How does a small helical protein hold on to a surface where exposed aromatic rings lie among charged side chains and open backbone groups? It has to cover the greasy patches while finding partners for the polar atoms it buries. That is the problem posed by our target, a DUF2622 domain-containing protein, to a 63-residue minibinder that meets it with two helices. Every structure and verdict here comes from computation, and no affinity has been measured.

The target sequence: MSKYIVRVELRDSESADYNELHEKMNAFGFYRFAKFTGSDDFYNLPDAEYMFYGTKATETVSYVGHLAKNVAEKIRKNPKVVVTEVKDLFQLGLDKF

The starting binder, our first working design: LRELLAEVKRQYAASNRVFDGLLKKASRRGDEAAFEAIVEKFRKYSQGFVAIIDELQRRIAAQ

Backbone model:
């Protein structure tokens, strides 16, 4: 199972747009929470960040990036998207999910 | 229509709570295969709910 941190920044957005973004992203498997090294608990990710779990070989970095962009474009055009495949995650100061 | 939309949203929220709990449970016991299966099912259920919600919102906006 692959792990991807996805960061999305909307253009010309208002704060309410991010609430809608989170709902739509979640439906496609982009979660606002993740498990971090050293804890069995899930934590809320910082704003604009999502966890995507790759369960299929076709869910590569570029596939996940295009999927995230397509979802975000339901809200605003030309979003900024970065996808990082991660091996390990560390956090300080996040709230439990 | 608005009452139906509100009911579907309540069911979606309840479904999300169930799946969140299932993910936490599978993760805590280290069951990677169960976690992957839950992720796949969670995506399918969520997309189904969102499709219904989007259609209901479209019909309300057309009134």
């Amino acid at each position: 199972m692959s792990k991807y941190i996805v960061r999305v920044e909307l253009r010309d957005s208002e704060s309410a747009d991010y609430n809608e973004l989170h709902e739509k992203m979640n439906a496609f498997g982009f979660y606002r929470f993740a498990k971090f090294t050293g804890s069995d608990d899930f934590y809320n990710l910082p704003d604009a960040e999502y966890m995507f779990y790759g369960t299929k070989a076709t869910e590569t970095v570029s596939y996940v990036g295009h999927l995230a962009k397509n979802v975000a474009e339901k809200i605003r055009k030309n979003p900024k998207v970065v996808v990082t495949e991660v091996k390990d995650l560390f956090q300080l100061g996040l709230d439990k999910f | 229509l608005r009452e139906l939309l509100a009911e579907v949203k309540r069911q979606y929220a309840a479904s999300n709570r169930v799946f969140d709990g299932l993910l936490k449970k599978a993760s805590r016991r280290g069951d990677e295969a169960a976690f992957e299966a839950i992720v796949e099912k969670f995506r399918k259920y969520s997309q189904g709910f969102v499709a219904i919600i989007d259609e209901l919102q479209r019909r309300i906006a057309a009134q």

Begin in the binder's first helix, where Asp20 rests against target Phe97. Does D20N improve, impair or maintain binding? It is predicted to improve it, and Asn20 joins the working design. The amide touches target Phe33 as well as Phe97, and binder Tyr12 gains a hydrogen bond to target Asn26. A neutral group is probably easier than a carboxylate to bury beside aromatic rings.

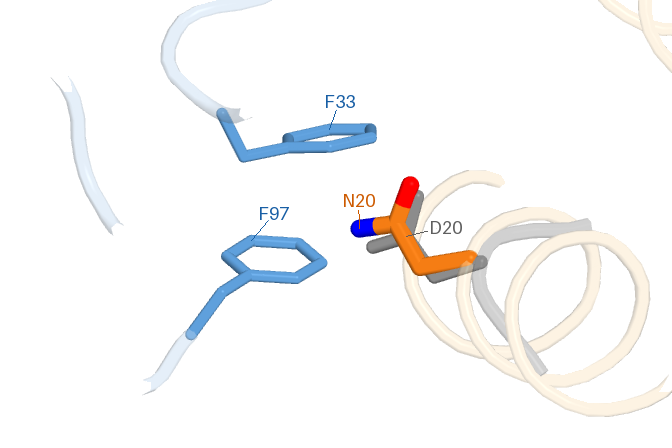
D20N beside target Phe33 and Phe97, with the old side chain gray, the new one orange and target residues blue. Here and below, any dashes link polar atoms that lie close in one sampled model; the text counts only contacts that most of the models share.

Binder Lys9 has no regular partner, while binder Lys24 lies against target Phe42 and Phe97 and hydrogen-bonds to the latter's backbone. Would you agree that K9Y/K24I makes a better binder? The prediction disagrees: it binds worse. Tyr9 reaches target Glu23, and Ile24 keeps the aromatic contacts without the hydrogen bond. That loss may be the cost, though the paired replacements cannot be judged separately.

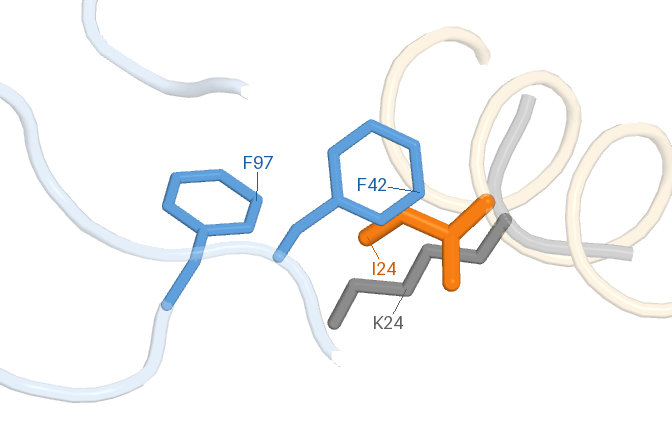
K24I with target Phe42 and Phe97.

In the second helix, binder Ser46 sits against target Ala27. Which way does S46I shift affinity? Sharply downward, by the prediction. Isoleucine finds only the same alanine, which suggests that there is little room here for a bulky, branched side chain.

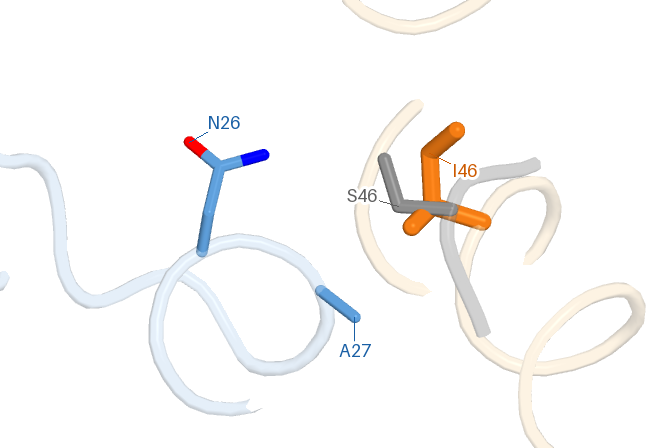
S46I near target Asn26 and Ala27.

Return to binder Lys9, still without a lasting contact. What is the outcome of K9R? A predicted improvement, which we carry forward. Arg9 forms a salt bridge with target Glu23, plausibly because its longer reach and broad guanidinium group engage the carboxylate more readily.

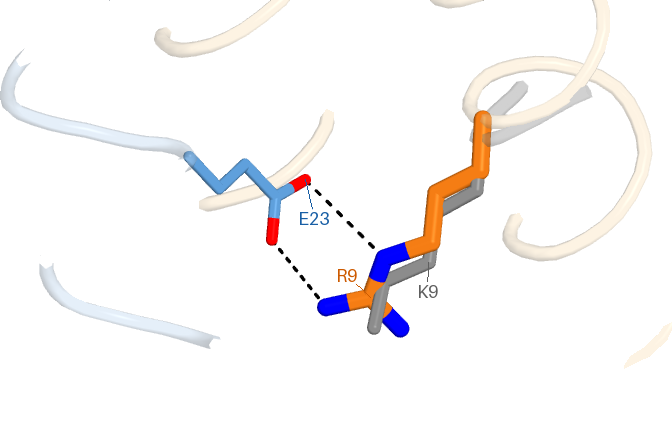
K9R with target Glu23.

Binder Arg43 touches target Phe28, Gly29 and Phe52, hydrogen-bonds to the Tyr53 backbone and pairs with Glu59, though it lies near the target's positive Lys56. Does R43V help binding, harm it or leave it alone? It is expected to harm it. Valine only grazes target Ala27, Phe28, Gly29 and Tyr31, and binder Val39 and Glu40 stop packing against target Thr55. Losing arginine's reach and polar bonds apparently outweighs any relief from repulsion.

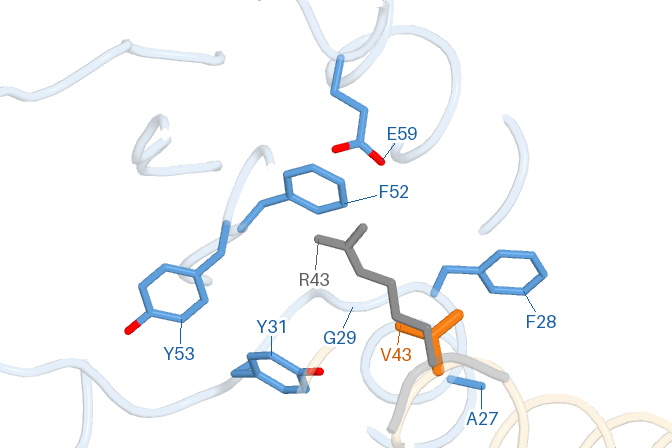
R43V among target Ala27, Phe28, Gly29, Tyr31, Phe52, Tyr53 and Glu59.

Binder Tyr12 leans on target Glu23 and hydrogen-bonds to target Asn26 and the backbone of Glu23 and Ala27. Suppose someone claims that Y12F binds better: do you agree? Disagree; it is predicted to bind far worse. Phe12 merely rests on target Ala27, and binder Asn16 also loses its bond to target Asn26. Since only a hydroxyl is removed, that group seems to organize this polar network.

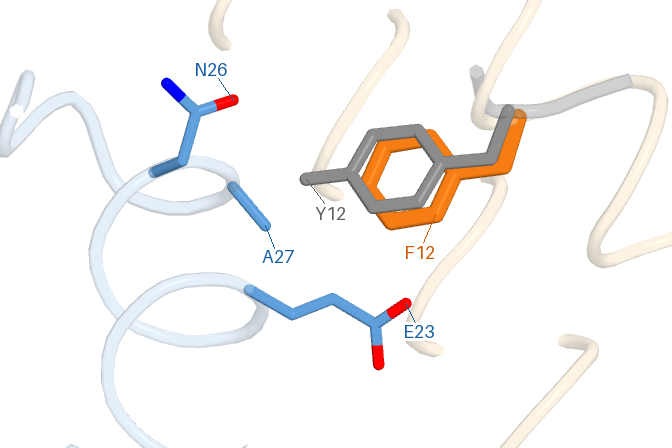
Y12F with target Glu23, Asn26 and Ala27.

Binder Glu36 contacts target Met1 and Thr55, and binder Ser46 still meets target Ala27. In which direction does E36A/S46G move affinity? Upward, as computed, so both replacements enter the working design. Each smaller residue only brushes its former partners. Binder Val50 and Gln57 now reach target Lys24, while binder Gln47 lets go of target Ala27. Less bulk may let the helix settle differently, but neither replacement can take the credit alone.

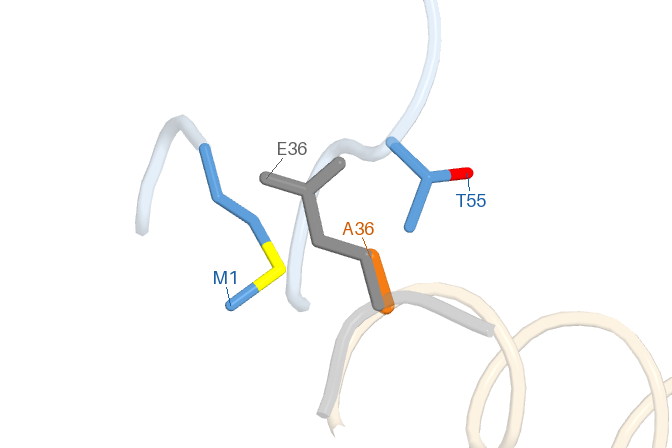
E36A beside target Met1 and Thr55.

Binder Arg43 now lies against target Gly29 and Phe52, still bonded to the Tyr53 backbone and Glu59. What does R43Y do to binding? The predicted result is a large reduction. Tyrosine touches only target Phe28, and binder Val39 and Glu40 again lose their packing with target Thr55. Size, it appears, cannot substitute for arginine's charge and bonding geometry.

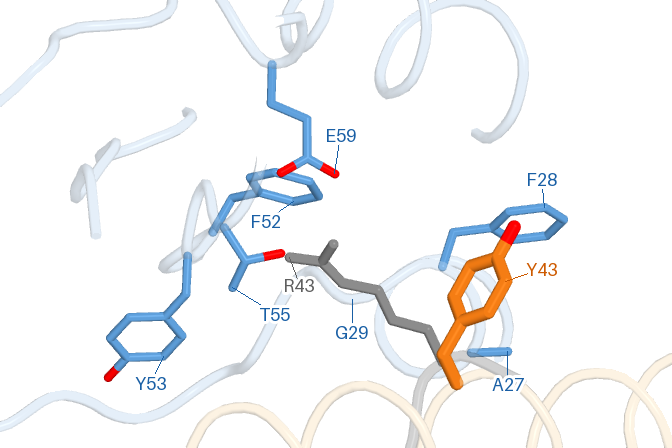
R43Y among target Phe28, Gly29, Phe52, Tyr53, Thr55 and Glu59.

Binder Phe35 nestles among target Met1, Phe42 and Tyr53, while binder Asp54 forms salt bridges with target Lys24 and Lys74. Will F35W/D54K strengthen, weaken or preserve binding? It is modelled to weaken it greatly. Trp35 keeps the same neighbours, Lys54 finds no stable partner, and the binder's first helix trades backbone hydrogen bonds for some new packing. Reversing a charge that faces lysines is a likely culprit, although the larger ring may contribute.

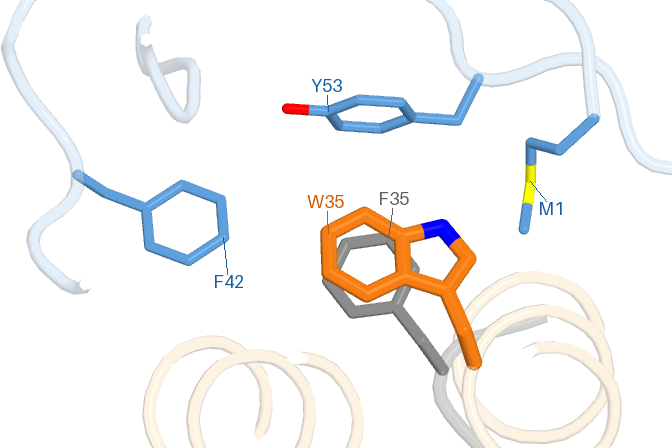
F35W with target Met1, Phe42 and Tyr53.

Binder Glu40 touches and hydrogen-bonds to target Thr55, whereas binder Lys41 has no consistent contact. Is it fair to call E40D/K41A a better binder? No, it is predicted to bind worse. Asp40 retains target Thr55 and adds a salt bridge to target Lys56, and Ala41 stays out of contact. Elsewhere, binder Tyr12 and Gln57 lose hydrogen bonds to target Glu23 and Lys24, respectively. Contacts at the replaced positions do not explain the decline.

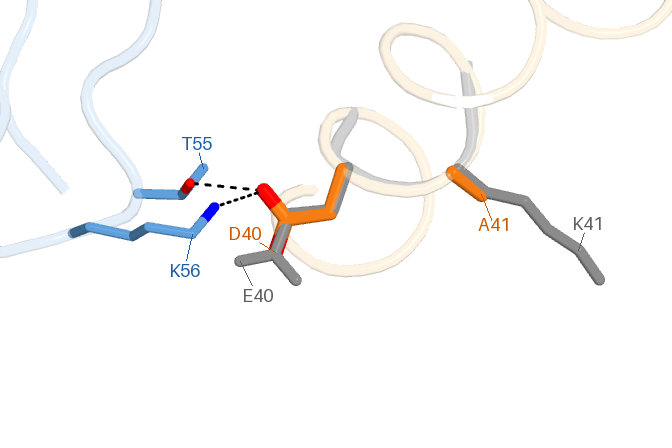
E40D/K41A with target Thr55 and Lys56.

Late in the first helix, binder Arg28 pairs with target Asp41. Where does R28Y send affinity? Downward, in the prediction. Tyr28 lies against target Asp40, and binder Gln57 loses its bonds to target Glu20 and Lys24. This acidic loop probably prefers a positive partner to an aromatic ring.

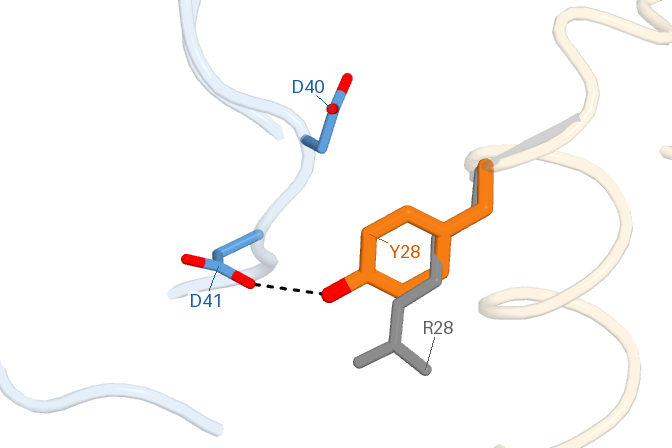
R28Y beside target Asp40 and Asp41.

Binder Val39 fits against target Tyr53 and Thr55, and binder Gln47 against target Phe28. What comes of V39I/Q47M? A reduction in predicted binding. Ile39 keeps target Thr55 but exchanges Tyr53 for Tyr31, Met47 stays on target Phe28, and binder Tyr12 loses its bond to the target's Glu23 backbone. The greasier pair may disturb the fit, though we cannot say which replacement matters.

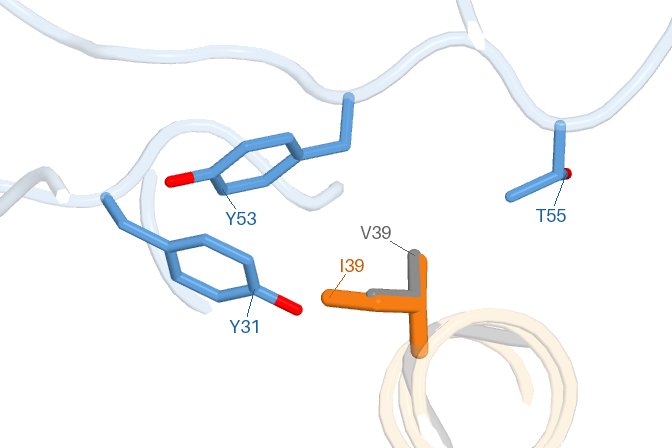
V39I with target Tyr31, Tyr53 and Thr55.

Consider binder Phe35 again, among target Met1, Phe42 and Tyr53, along with binder Gln57, which hydrogen-bonds to target Glu20 and Lys24. Does F35M/Q57W improve, impair or maintain binding? The computed answer is that it impairs it. Met35 keeps only target Met1, and Trp57 makes no sustained contact. Either the lost aromatic packing or the lost hydrogen bonds could be responsible.

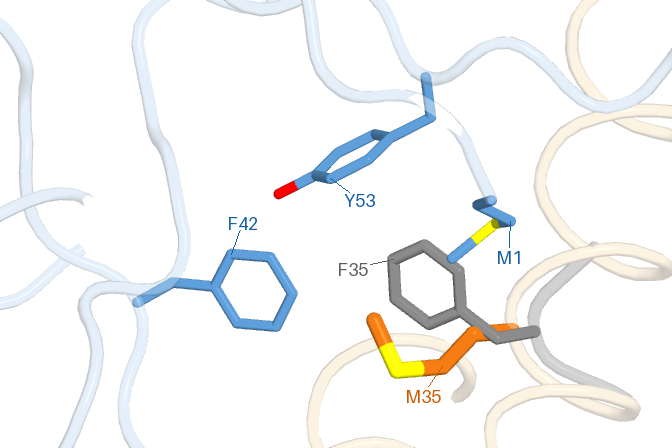
F35M with target Met1, Phe42 and Tyr53.

Binder Arg9 holds its salt bridge with target Glu23, and binder Val50 covers target Lys24 and Ala27. The claim is that R9Y/V50E binds better: agree or disagree? Disagree; it is expected to bind worse. Tyr9 scarcely reaches target Glu23, while Glu50 pairs with target Lys24 but brings its negative charge close to that same glutamate. Binder Tyr12 also loses its hydrogen bonds. The new salt bridge seems unable to pay for this disruption.

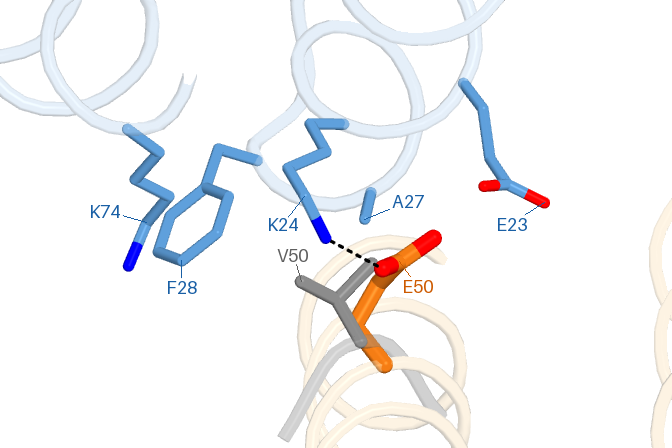
V50E among target Glu23, Lys24, Ala27, Phe28 and Lys74.

Binder Gln47 lies on target Phe28. Which way does Q47N shift affinity? Steeply downward, as modelled. Asn47 still touches that ring, but binder Tyr12 loses its bond to the target's Glu23 backbone and binder Val50 leaves target Ala27. The shorter side chain may change how the helix sits, yet similar shifts accompany milder declines, so the contacts leave the size unexplained.

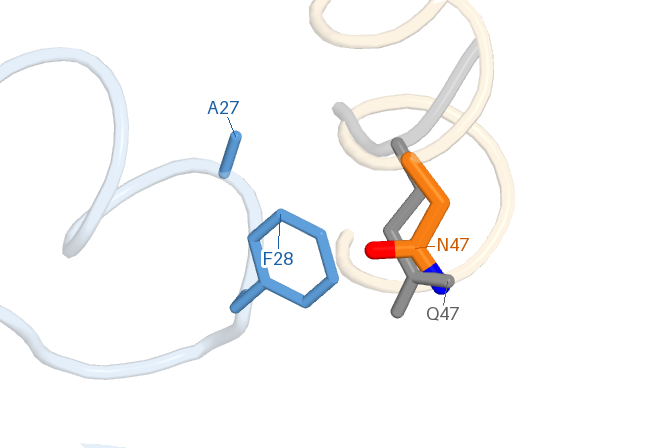
Q47N beside target Ala27 and Phe28.

Now revisit binder Glu40, with its packing and hydrogen bond to target Thr55. What is the outcome of E40D alone? No meaningful shift is predicted, and the working design keeps glutamate. Asp40 preserves those contacts and adds the salt bridge to target Lys56 without evident benefit. The decline with E40D/K41A therefore probably reflects K41A or the combination.

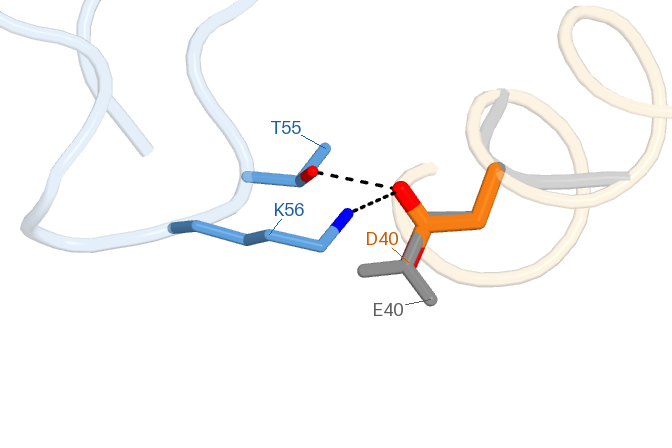
E40D with target Thr55 and Lys56.

Binder Arg43 still spans target Gly29, Phe52, the Tyr53 backbone and Glu59. Does R43I raise binding, lower it or hold it steady? It is predicted to lower it greatly. Isoleucine contacts target Phe28 and Gly29 without any polar bond, and binder Gln57 loses its hydrogen bonds too. As with valine and tyrosine, packing alone seems a poor exchange for the guanidinium group.

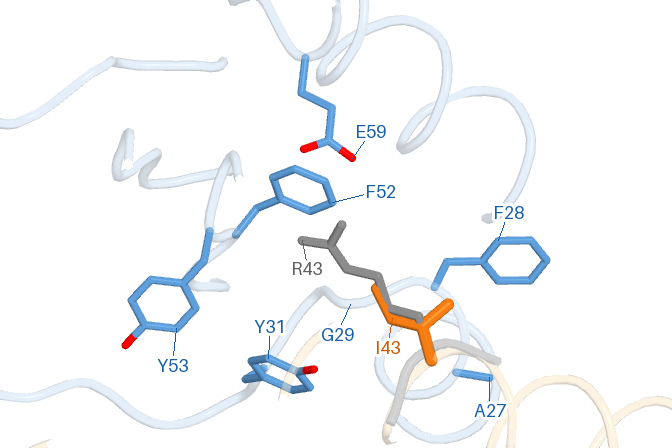
R43I among target Phe28, Gly29, Phe52, Tyr53 and Glu59.

The best design in the series thus carries K9R/D20N/E36A/S46G. It ranks far above the start, and its interface is predicted with confidence.

Its sequence: LRELLAEVRRQYAASNRVFNGLLKKASRRGDEAAFAAIVEKFRKYGQGFVAIIDELQRRIAAQ

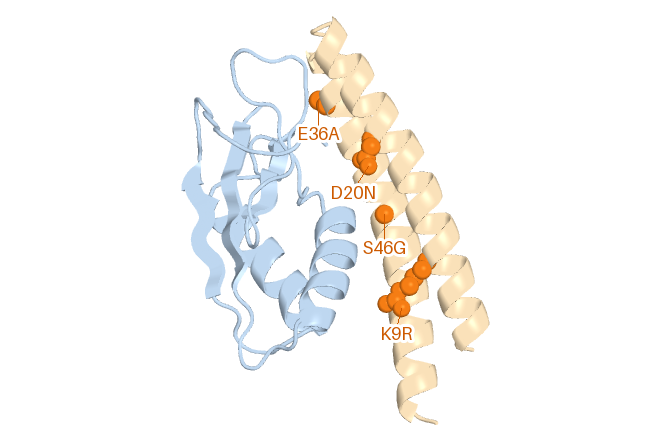
The final complex, with the target pale blue, the binder pale orange and side chains that differ from the start as orange spheres.

So what does this target want? On the binder's first helix, the predictions favor arginine at 9 facing target Glu23, tyrosine at 12 with its hydroxyl bonded to the target's helix, and a neutral amide at 20 beside target Phe33 and Phe97. They also favor arginine at 28 for target Asp41 and, less certainly, lysine at 24 for the target's Phe97 backbone.

On the second helix, they favor arginine at 43, reaching the target's Tyr53 backbone and Glu59, a very small residue at 46, and glutamine at 47. Evidence from paired replacements is weaker, but points to phenylalanine at 35, alanine at 36, valines at 39 and 50, an acid at 54 facing the target's lysines, and a hydrogen-bonding side chain at 57. Position 40 accepts either acid. What the predictions disfavor is adding bulk at 46, shortening 47, removing the hydroxyl at 12, or trading a well-matched polar group for hydrophobic surface.